The target was NADH-quinone oxidoreductase subunit C, from unclassified Deltaproteobacteria.

Target sequence: MKYALERLKEVFGPAILETSSYLGNETAVVAKEKIVDVIKFLRDTKGLEFNFMMDLCGADYPERALRFEVVYNLYSLSTKGRVRLKVRVPESNPSLPSICSLYKAANWFEREAYDMFGIRFEGHPNLKRLLTFEEFEGHPLRKDYPVNKRPKIPTPDPLIRK

Starting minibinder sequence: DDEDLSYEEYEEEFIELAEELKENGKISDQDYKDLLDILDEAEKYLSEEEKIEFLRRMIKILQNF

Predicted structure:
Amino acid sequence: MKYALERLKEVFGPAILETSSYLGNETAVVAKEKIVDVIKFLRDTKGLEFNFMMDLCGADYPERALRFEVVYNLYSLSTKGRVRLKVRVPESNPSLPSICSLYKAANWFEREAYDMFGIRFEGHPNLKRLLTFEEFEGHPLRKDYPVNKRPKIPTPDPLIRK
Amino acid sequence: DDEDLSYEEYEEEFIELAEELKENGKISDQDYKDLLDILDEAEKYLSEEEKIEFLRRMIKILQNF
Repeated sequence: MKYALERLKEVFGPAILETSSYLGNETAVVAKEKIVDVIKFLRDTKGLEFNFMMDLCGADYPERALRFEVVYNLYSLSTKGRVRLKVRVPESNPSLPSICSLYKAANWFEREAYDMFGIRFEGHPNLKRLLTFEEFEGHPLRKDYPVNKRPKIPTPDPLIRK
Repeated sequence: DDEDLSYEEYEEEFIELAEELKENGKISDQDYKDLLDILDEAEKYLSEEEKIEFLRRMIKILQNF
């Protein structure tokens, strides 16, 4: 919704690094230090009330100075509006605050992003490898994952997981 | 044909996965409770199409534990 982006620029000013709006697709790039405050504002402000998290995922852009990106898709139950937020973090310290305190579903999405990209969510209660075997080293969705580093994949556990 | 599973079918799959993970010690009792709370929230507030979209995403995550 156009209203949400205008409110973000008004309240958070320089922490809103980029915005775009196209056919109802509202996106803001947010400074990582303000992501919790921005999301809490969107969730708790009357007339916005983005109180449901539809998705949170990681992305890898190896040629950027800030290589990794976290994408948040939030939904307002009262207005039926959607907003997308993006936070970019560097390869040298790929971390940002967890938002598990704001949405229970974030626990699961942040674990996936950690498992696939190595993005760390500060304050997350249980960052464990979610989508790979314990013997599997590295983060397989990173575009620079070594070709010569073949994971020694145990036999898939169909018999154990029966 | 496409995957025309109803919300009820996705709901059942989600619950079965959560139960299996708890039973196999892959998630805690609190994690299990949280997953059911997430499901209840989706059921209460989302349209049928939105619930299906959300559950497909969550099921994919849970299937890879």

Nothing here was measured; every structure and every effect on binding is a computed prediction.

## Mutant 1: positions 24, 54, 63 and 65

Consider N24->E, F54->H, Q63->S and F65->L, which together were predicted to worsen binding greatly. In the binder's third helix, F54 had rested against the target's F52, M54 and F109, whereas the more polar histidine reached only F52. At the binder's C-terminus, leucine kept the target's L130 but lost W108, and the binder shifted. Positions 24 and 63 made no lasting contact. Reduced hydrophobic coverage was a plausible cause, and the starting design stayed.

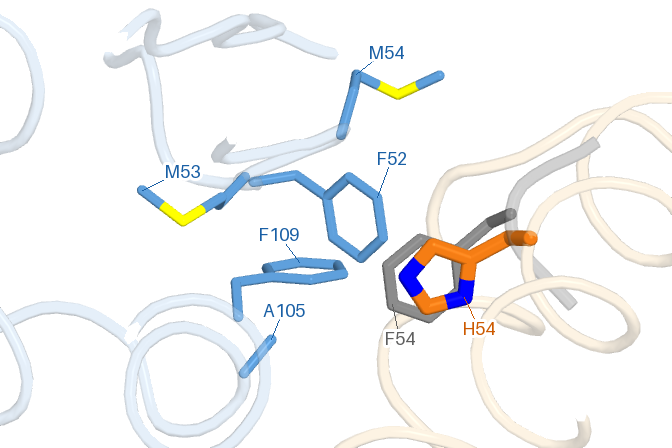
F54->H near the target's F52, M54 and F109, with the old side chain gray, the new one orange and target residues blue. Each close-up shows one of several predicted models, with close polar atoms joined by dashes; the text follows the consensus of the predictions, so the two can differ.

## Mutant 2: positions 31 and 53

Incorporating D31->E and E53->Y boosted the predicted affinity. In the binder's second helix, D31 had only touched the target's W108. Glutamate, one carbon longer, kept that contact, formed a salt bridge to the target's R111 and hydrogen-bonded to N107 and N126. In the third helix, Y53 gave a hydrogen bond to the target's D55, where E53 had made no stable contact. The target's W108 also gained the binder's D34 and I38 as neighbors while losing I27. Either replacement could have helped, and both were carried forward.

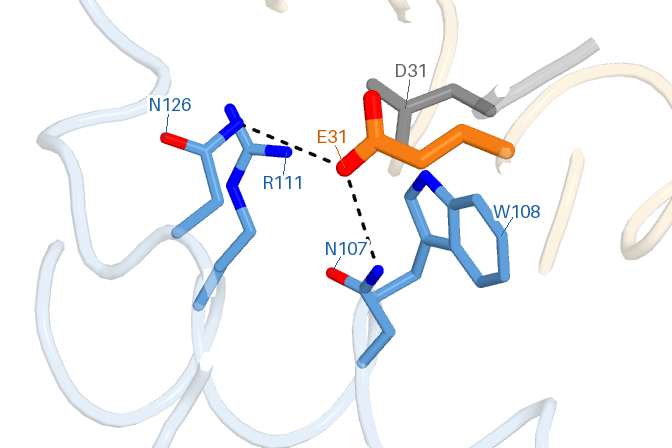
D31->E with the target's N107, W108, R111 and N126.

## Mutant 3: positions 34 and 50

The combined D34->Y and E50->W change hurt predicted binding badly. The binder's Y34 hydrogen-bonded to the backbone of the target's K104 and touched N107, but gave up W108, as did the binder's E31 and I38. W50 lay against the target's M54, Y75 and R82, a patch that E50 had only grazed. The bulky rings made new contacts, but apparently not enough to pay for loosening the second helix around the target's W108. Neither was kept.

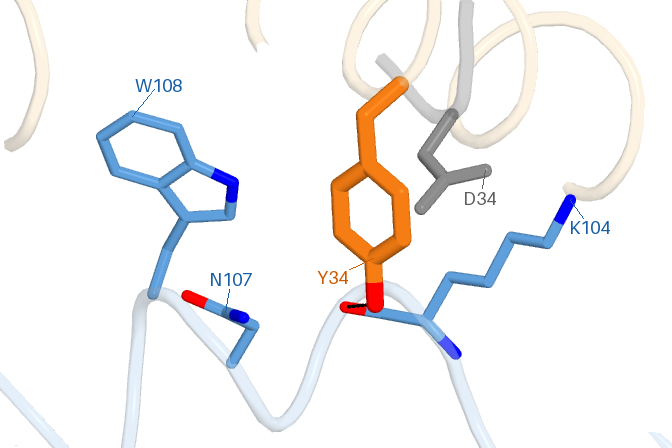
D34->Y with the target's K104, N107 and W108.

## Mutant 4: positions 35, 46, 49 and 54

Relative to the best design so far, L35->M, L46->P, E49->Y and F54->H sharply weakened the predicted association. No reliable bound arrangement emerged, so the new contacts were unknown. The binder's L35 had touched the target's W108, while L46 and F54 had shared the target's F52 and M54; E49 had no regular partner. Altering three hydrophobic contacts at once, with proline also restricting a loop, may have been too much. The mutant was dropped.

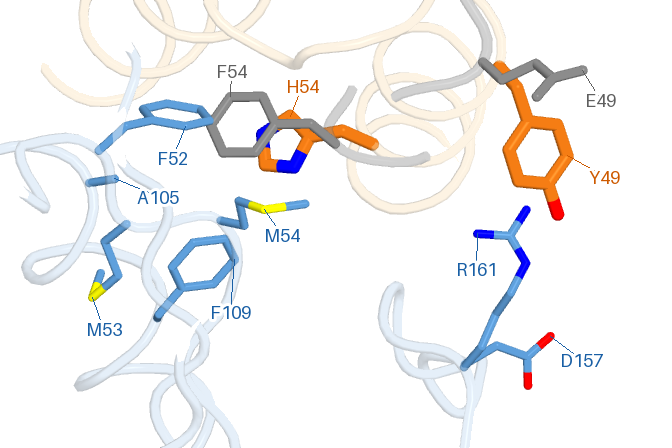
F54->H and E49->Y, with target residues including F52, M54, F109 and R161.

## Mutant 5: positions 47 and 54

S47->D with F54->H likely made a much looser binder than the best design so far. The binder's loop position 47 stayed clear of the target. H54 retained the target's F52 and M54 but lost F109, and the binder's D34 and I38 came away from the target's W108. This suggested that position 54 needed to span the target's strand and helix, although the aspartate's effect could not be separated. Both replacements were discarded.

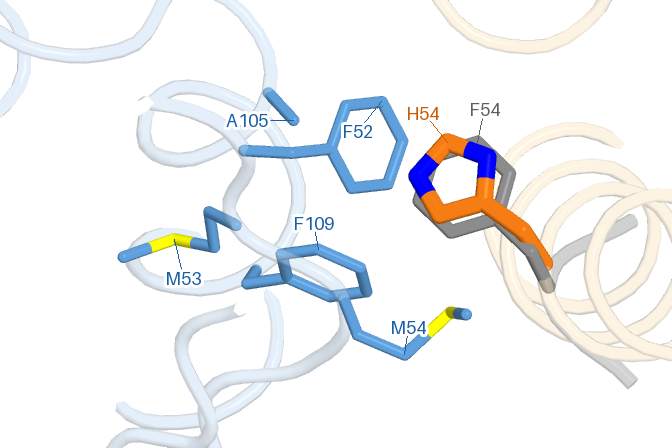
F54->H beside the target's F52, M54, A105 and F109.

## Mutant 6: positions 35, 37, 38 and 49

With L35->F, D37->E, I38->L and E49->K, the modelled complex seemed far more loosely bound. The binder's F35 still met the target's W108, E37 preserved the salt bridge to the target's K104, and position 49 remained uninvolved. However, L38 touched only the target's A105, where isoleucine had also reached K104 and W108. The binder's D34 and L62 lost the target's W108 too. Even conservative changes of shape seemed able to disturb the fit around this tryptophan, and none was retained.

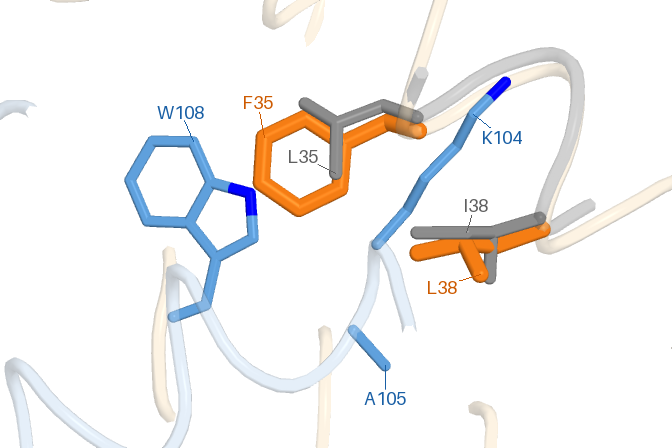
I38->L and L35->F with the target's K104, A105 and W108.

## Mutant 7: positions 45, 50, 64 and 65

Consider Y45->V, E50->S, N64->M and F65->Q, a set that improved predicted binding. In the binder's loop, the compact V45 met the target's F52, Y75 and L77, where tyrosine had touched only L77. At the end of the third helix, the flexible, nonpolar M64 added the target's E112 and L130 to asparagine's contact with L131. Q65 kept the target's L130 but surrendered W108 and R111, and S50 only brushed M54. Better fit at 45 and 64 may have outweighed those losses. All four joined the best design so far.

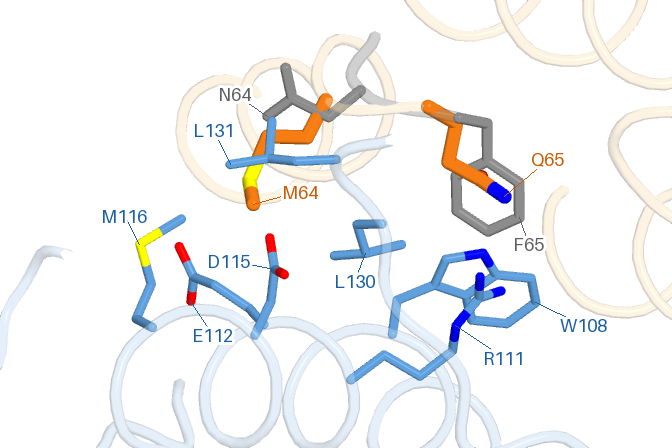
N64->M and F65->Q, with target residues including W108, R111, E112, L130 and L131.

## Mutant 8: positions 54 and 60

Incorporating F54->H and K60->R reduced the predicted affinity substantially. The binder's H54 lost the target's F52 and only skimmed M54 and F109. The binder moved, and its L46 separated from the target's Y75. Neither lysine nor arginine at binder position 60 engaged the target, so the poorly seated histidine was the likelier cause. The pair was not adopted.

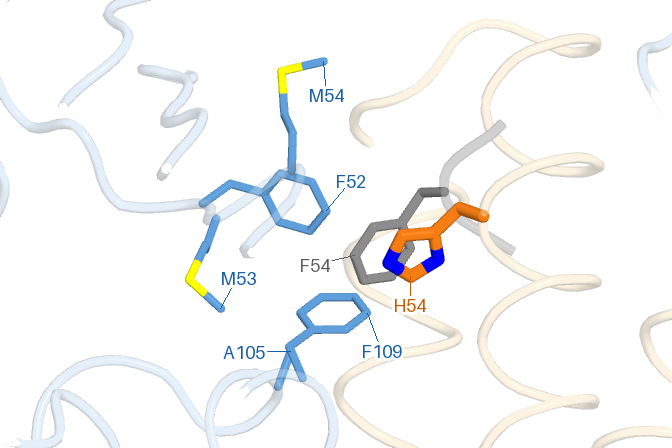
F54->H and the target's F52, M53, M54, A105 and F109.

## Mutant 9: positions 11 and 60

The E11->K and K60->R change was about neutral for predicted binding. These positions, in the binder's first and third helices, had no lasting target contact before or after, which probably explained why even a charge reversal was tolerated. The result also pointed to histidine as the problem in mutant 8. The best design so far was unchanged.

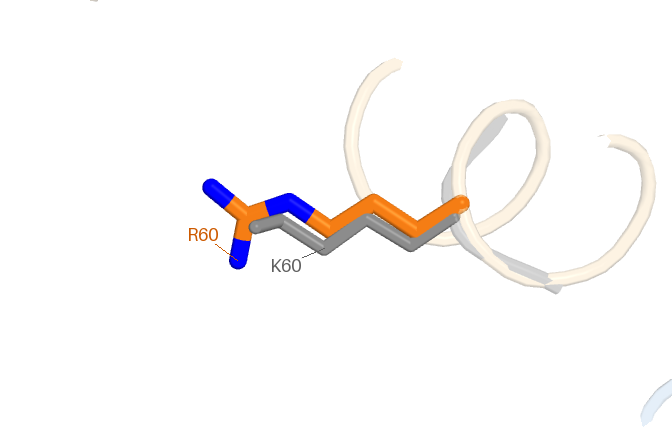
K60->R, with no target residue near enough to be drawn.

## Mutant 10: positions 38, 41, 57 and 61

Relative to the best design so far, I38->E, E41->S, R57->Y and I61->H greatly weakened the predicted association. The binder could not be placed with confidence. Its R57 had formed salt bridges with the target's D55 and E112 and a hydrogen bond to the L56 backbone; uncharged tyrosine could not supply those bridges. The binder's I38 and I61 had both bordered the target's W108, and E41 had leaned on F52. Losing the charge pairing and making hydrophobic sites polar could each have contributed. Nothing was kept.

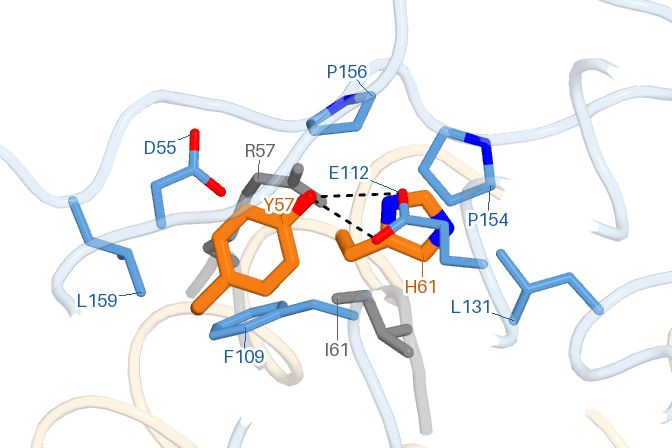
R57->Y and I61->H, with target residues including D55, F109, E112 and L131.

## Mutant 11: positions 38 and 58

I38->R with M58->L likely made the design a far looser binder. Again, no trustworthy complex was obtained. Arginine introduced a long, positive side chain where the binder's I38 had fitted against the target's A105, W108 and similarly positive K104. Branched leucine might also have fitted the target's W108 and F109 less well than the binder's pliable M58. Blame could not be divided, and both were dropped.

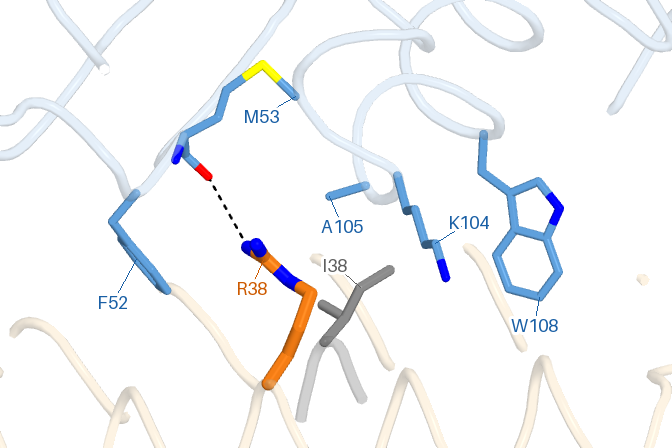
I38->R among the target's F52, M53, K104, A105 and W108.

## Mutant 12: positions 13, 46, 50 and 62

With E13->D, L46->F, S50->Q and L62->I, the modelled complex seemed much more loosely bound. The binder's F46 kept the target's F52 and M54 but lost Y75, and Q50 made no consistent contact. I62 still met the target's W108, and position 13 stayed uninvolved. The binder shifted, gaining a hydrogen bond from its Q65 to the target's R111 while its F54 lost the target's F52 and M54. The larger side chains at 46 and 50 may have crowded F54 out. The mutant was set aside.

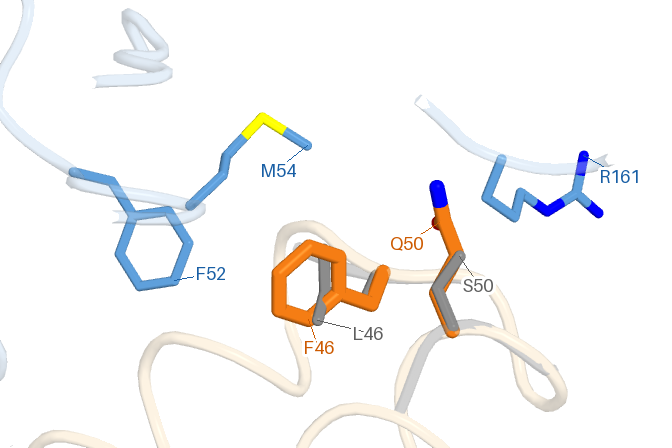
L46->F and S50->Q near the target's F52, M54 and R161, with the old binder superimposed on the new pose.

## Mutant 13: positions 46 and 60

Consider L46->E and K60->R, which together improved predicted binding. The binder's L46 had lain against the target's F52, M54 and Y75. Glutamate instead made a backbone hydrogen bond to Y75 and lay beside the target's K80, whose positive charge would suit it. The binder's V45 picked up the target's M54 and its K44 reached L77, although its E31 lost the bond to the target's N126. Since R60 made no contact and had appeared neutral in mutant 9, the reseated loop probably explained the gain. Both were carried forward.

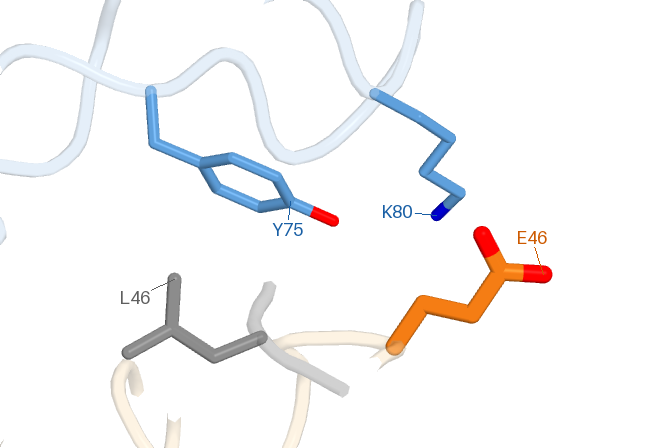
L46->E with the target's Y75 and K80, the old binder overlaid on the new pose.

## Mutant 14: positions 47 and 50

Incorporating S47->D and S50->V did not appreciably alter the predicted affinity. The binder's D47 touched the target's Y75 and formed a salt bridge with R82, where serine had no partner. V50 extended serine's contact with the target's M54 to F52 and Y75. Meanwhile, the binder's E46 traded its backbone bond to the target's Y75 for a salt bridge to K80, and its E41 lost the target's F52. Gains and losses apparently cancelled, and neither replacement was kept.

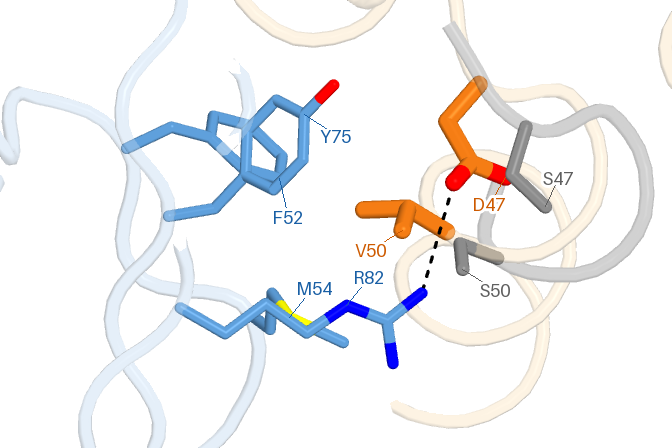
S50->V and S47->D with the target's F52, M54, Y75 and R82.

## Mutant 15: positions 32 and 50

The Y32->F and S50->V change was essentially neutral for predicted binding. Binder position 32 did not engage the target with either ring. V50 again met the target's F52, M54 and Y75, with the same exchanges in the binder's loop as in mutant 14. Those exchanges therefore seemed to follow the valine, and the earlier bridge to the target's R82 had apparently added little. The best design so far stood.

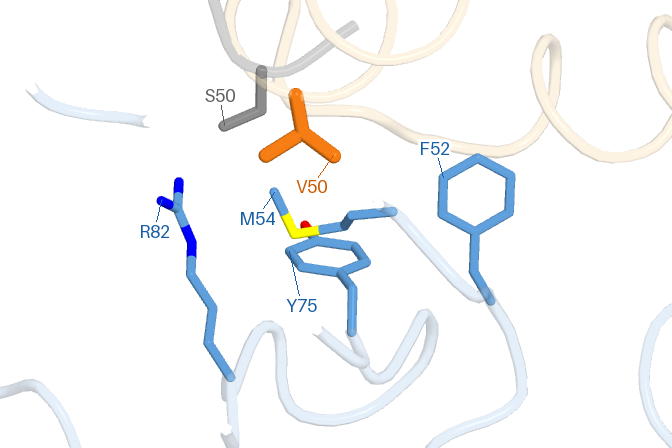
S50->V beside the target's F52, M54, Y75 and R82.

## Mutant 16: positions 38 and 45

Relative to the best design so far, I38->V and V45->W weakened the predicted association. One carbon shorter than isoleucine, the binder's V38 retained the target's K104 and A105 but no longer reached W108. W45 kept the target's F52 and M54 but lost Y75, and the binder's A42 and K44 left the target's F52 and L77, respectively. Too little side chain at 38, too much at 45, or both could have been responsible. The pair was rejected.

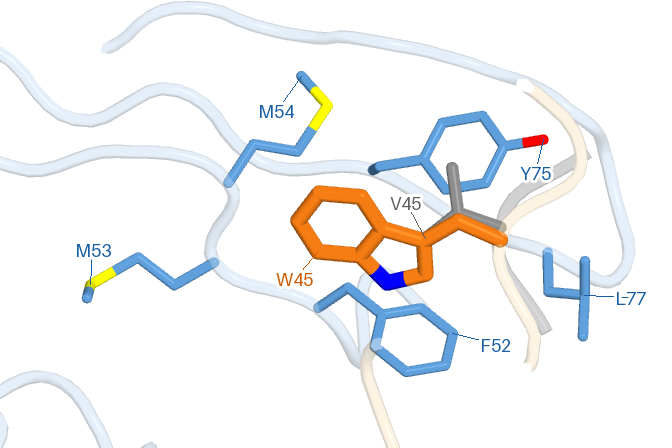
V45->W with the target's F52, M53, M54, Y75 and L77.

## Mutant 17: positions 1 and 54

D1->S with F54->H likely made the binder neither tighter nor looser. The binder's N-terminal serine only grazed the target's P158. This time H54 preserved phenylalanine's contacts with the target's F52, M54 and F109 and added a hydrogen bond to the M54 backbone. Histidine thus seemed tolerable when fully seated with a polar partner. The reworked loop around binder position 46 may have allowed this, though that was not tested separately. Neither replacement was adopted.

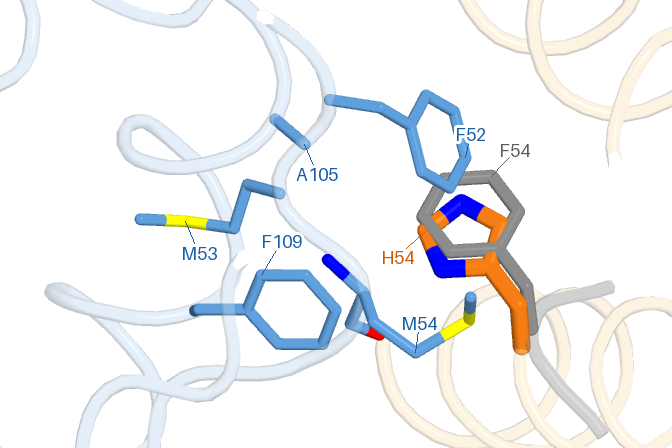
F54->H next to the target's F52, M54, A105 and F109.

## The overall best design

Mutant 13 was the best overall, with a confidently modelled interface and far better predicted binding than the start. It carried D31->E, Y45->V, L46->E, E50->S, E53->Y, K60->R, N64->M and F65->Q.

Its sequence: DDEDLSYEEYEEEFIELAEELKENGKISDQEYKDLLDILDEAEKVESEESKIYFLRRMIRILQMQ

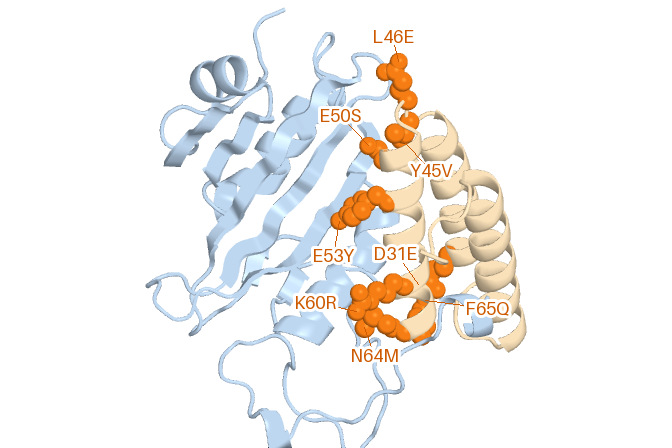
The whole final complex, with the target pale blue, the binder pale orange and side chains differing from the start as orange spheres.

## What the target wanted

The predictions favored close hydrophobic packing around the target's W108 and F109, supplied by the binder's L35, I38, M58, I61 and L62. Every mutant that changed I38 fared worse, though always alongside other replacements. Binder position 54 needed a ring spanning the target's F52, M54 and F109; phenylalanine was the dependable choice, and histidine matched it only when it kept all three.

Around that core, the models favored the binder's R57 against the target's D55 and E112, a hydrogen-bond donor such as Y53 toward the target's D55, and acidic binder residues at 31, 34 and 37 near the target's R111 and K104. They also favored a compact V45 and an acidic E46 by the target's Y75 and K80, a small residue at binder position 50, and a nonpolar M64 toward the target's L130 and L131.

The predictions argued against charges in the hydrophobic core, against bulky replacements at binder positions 34, 45, 46 and 50, and against new edge contacts gained at the cost of the packing around the target's W108 or F52.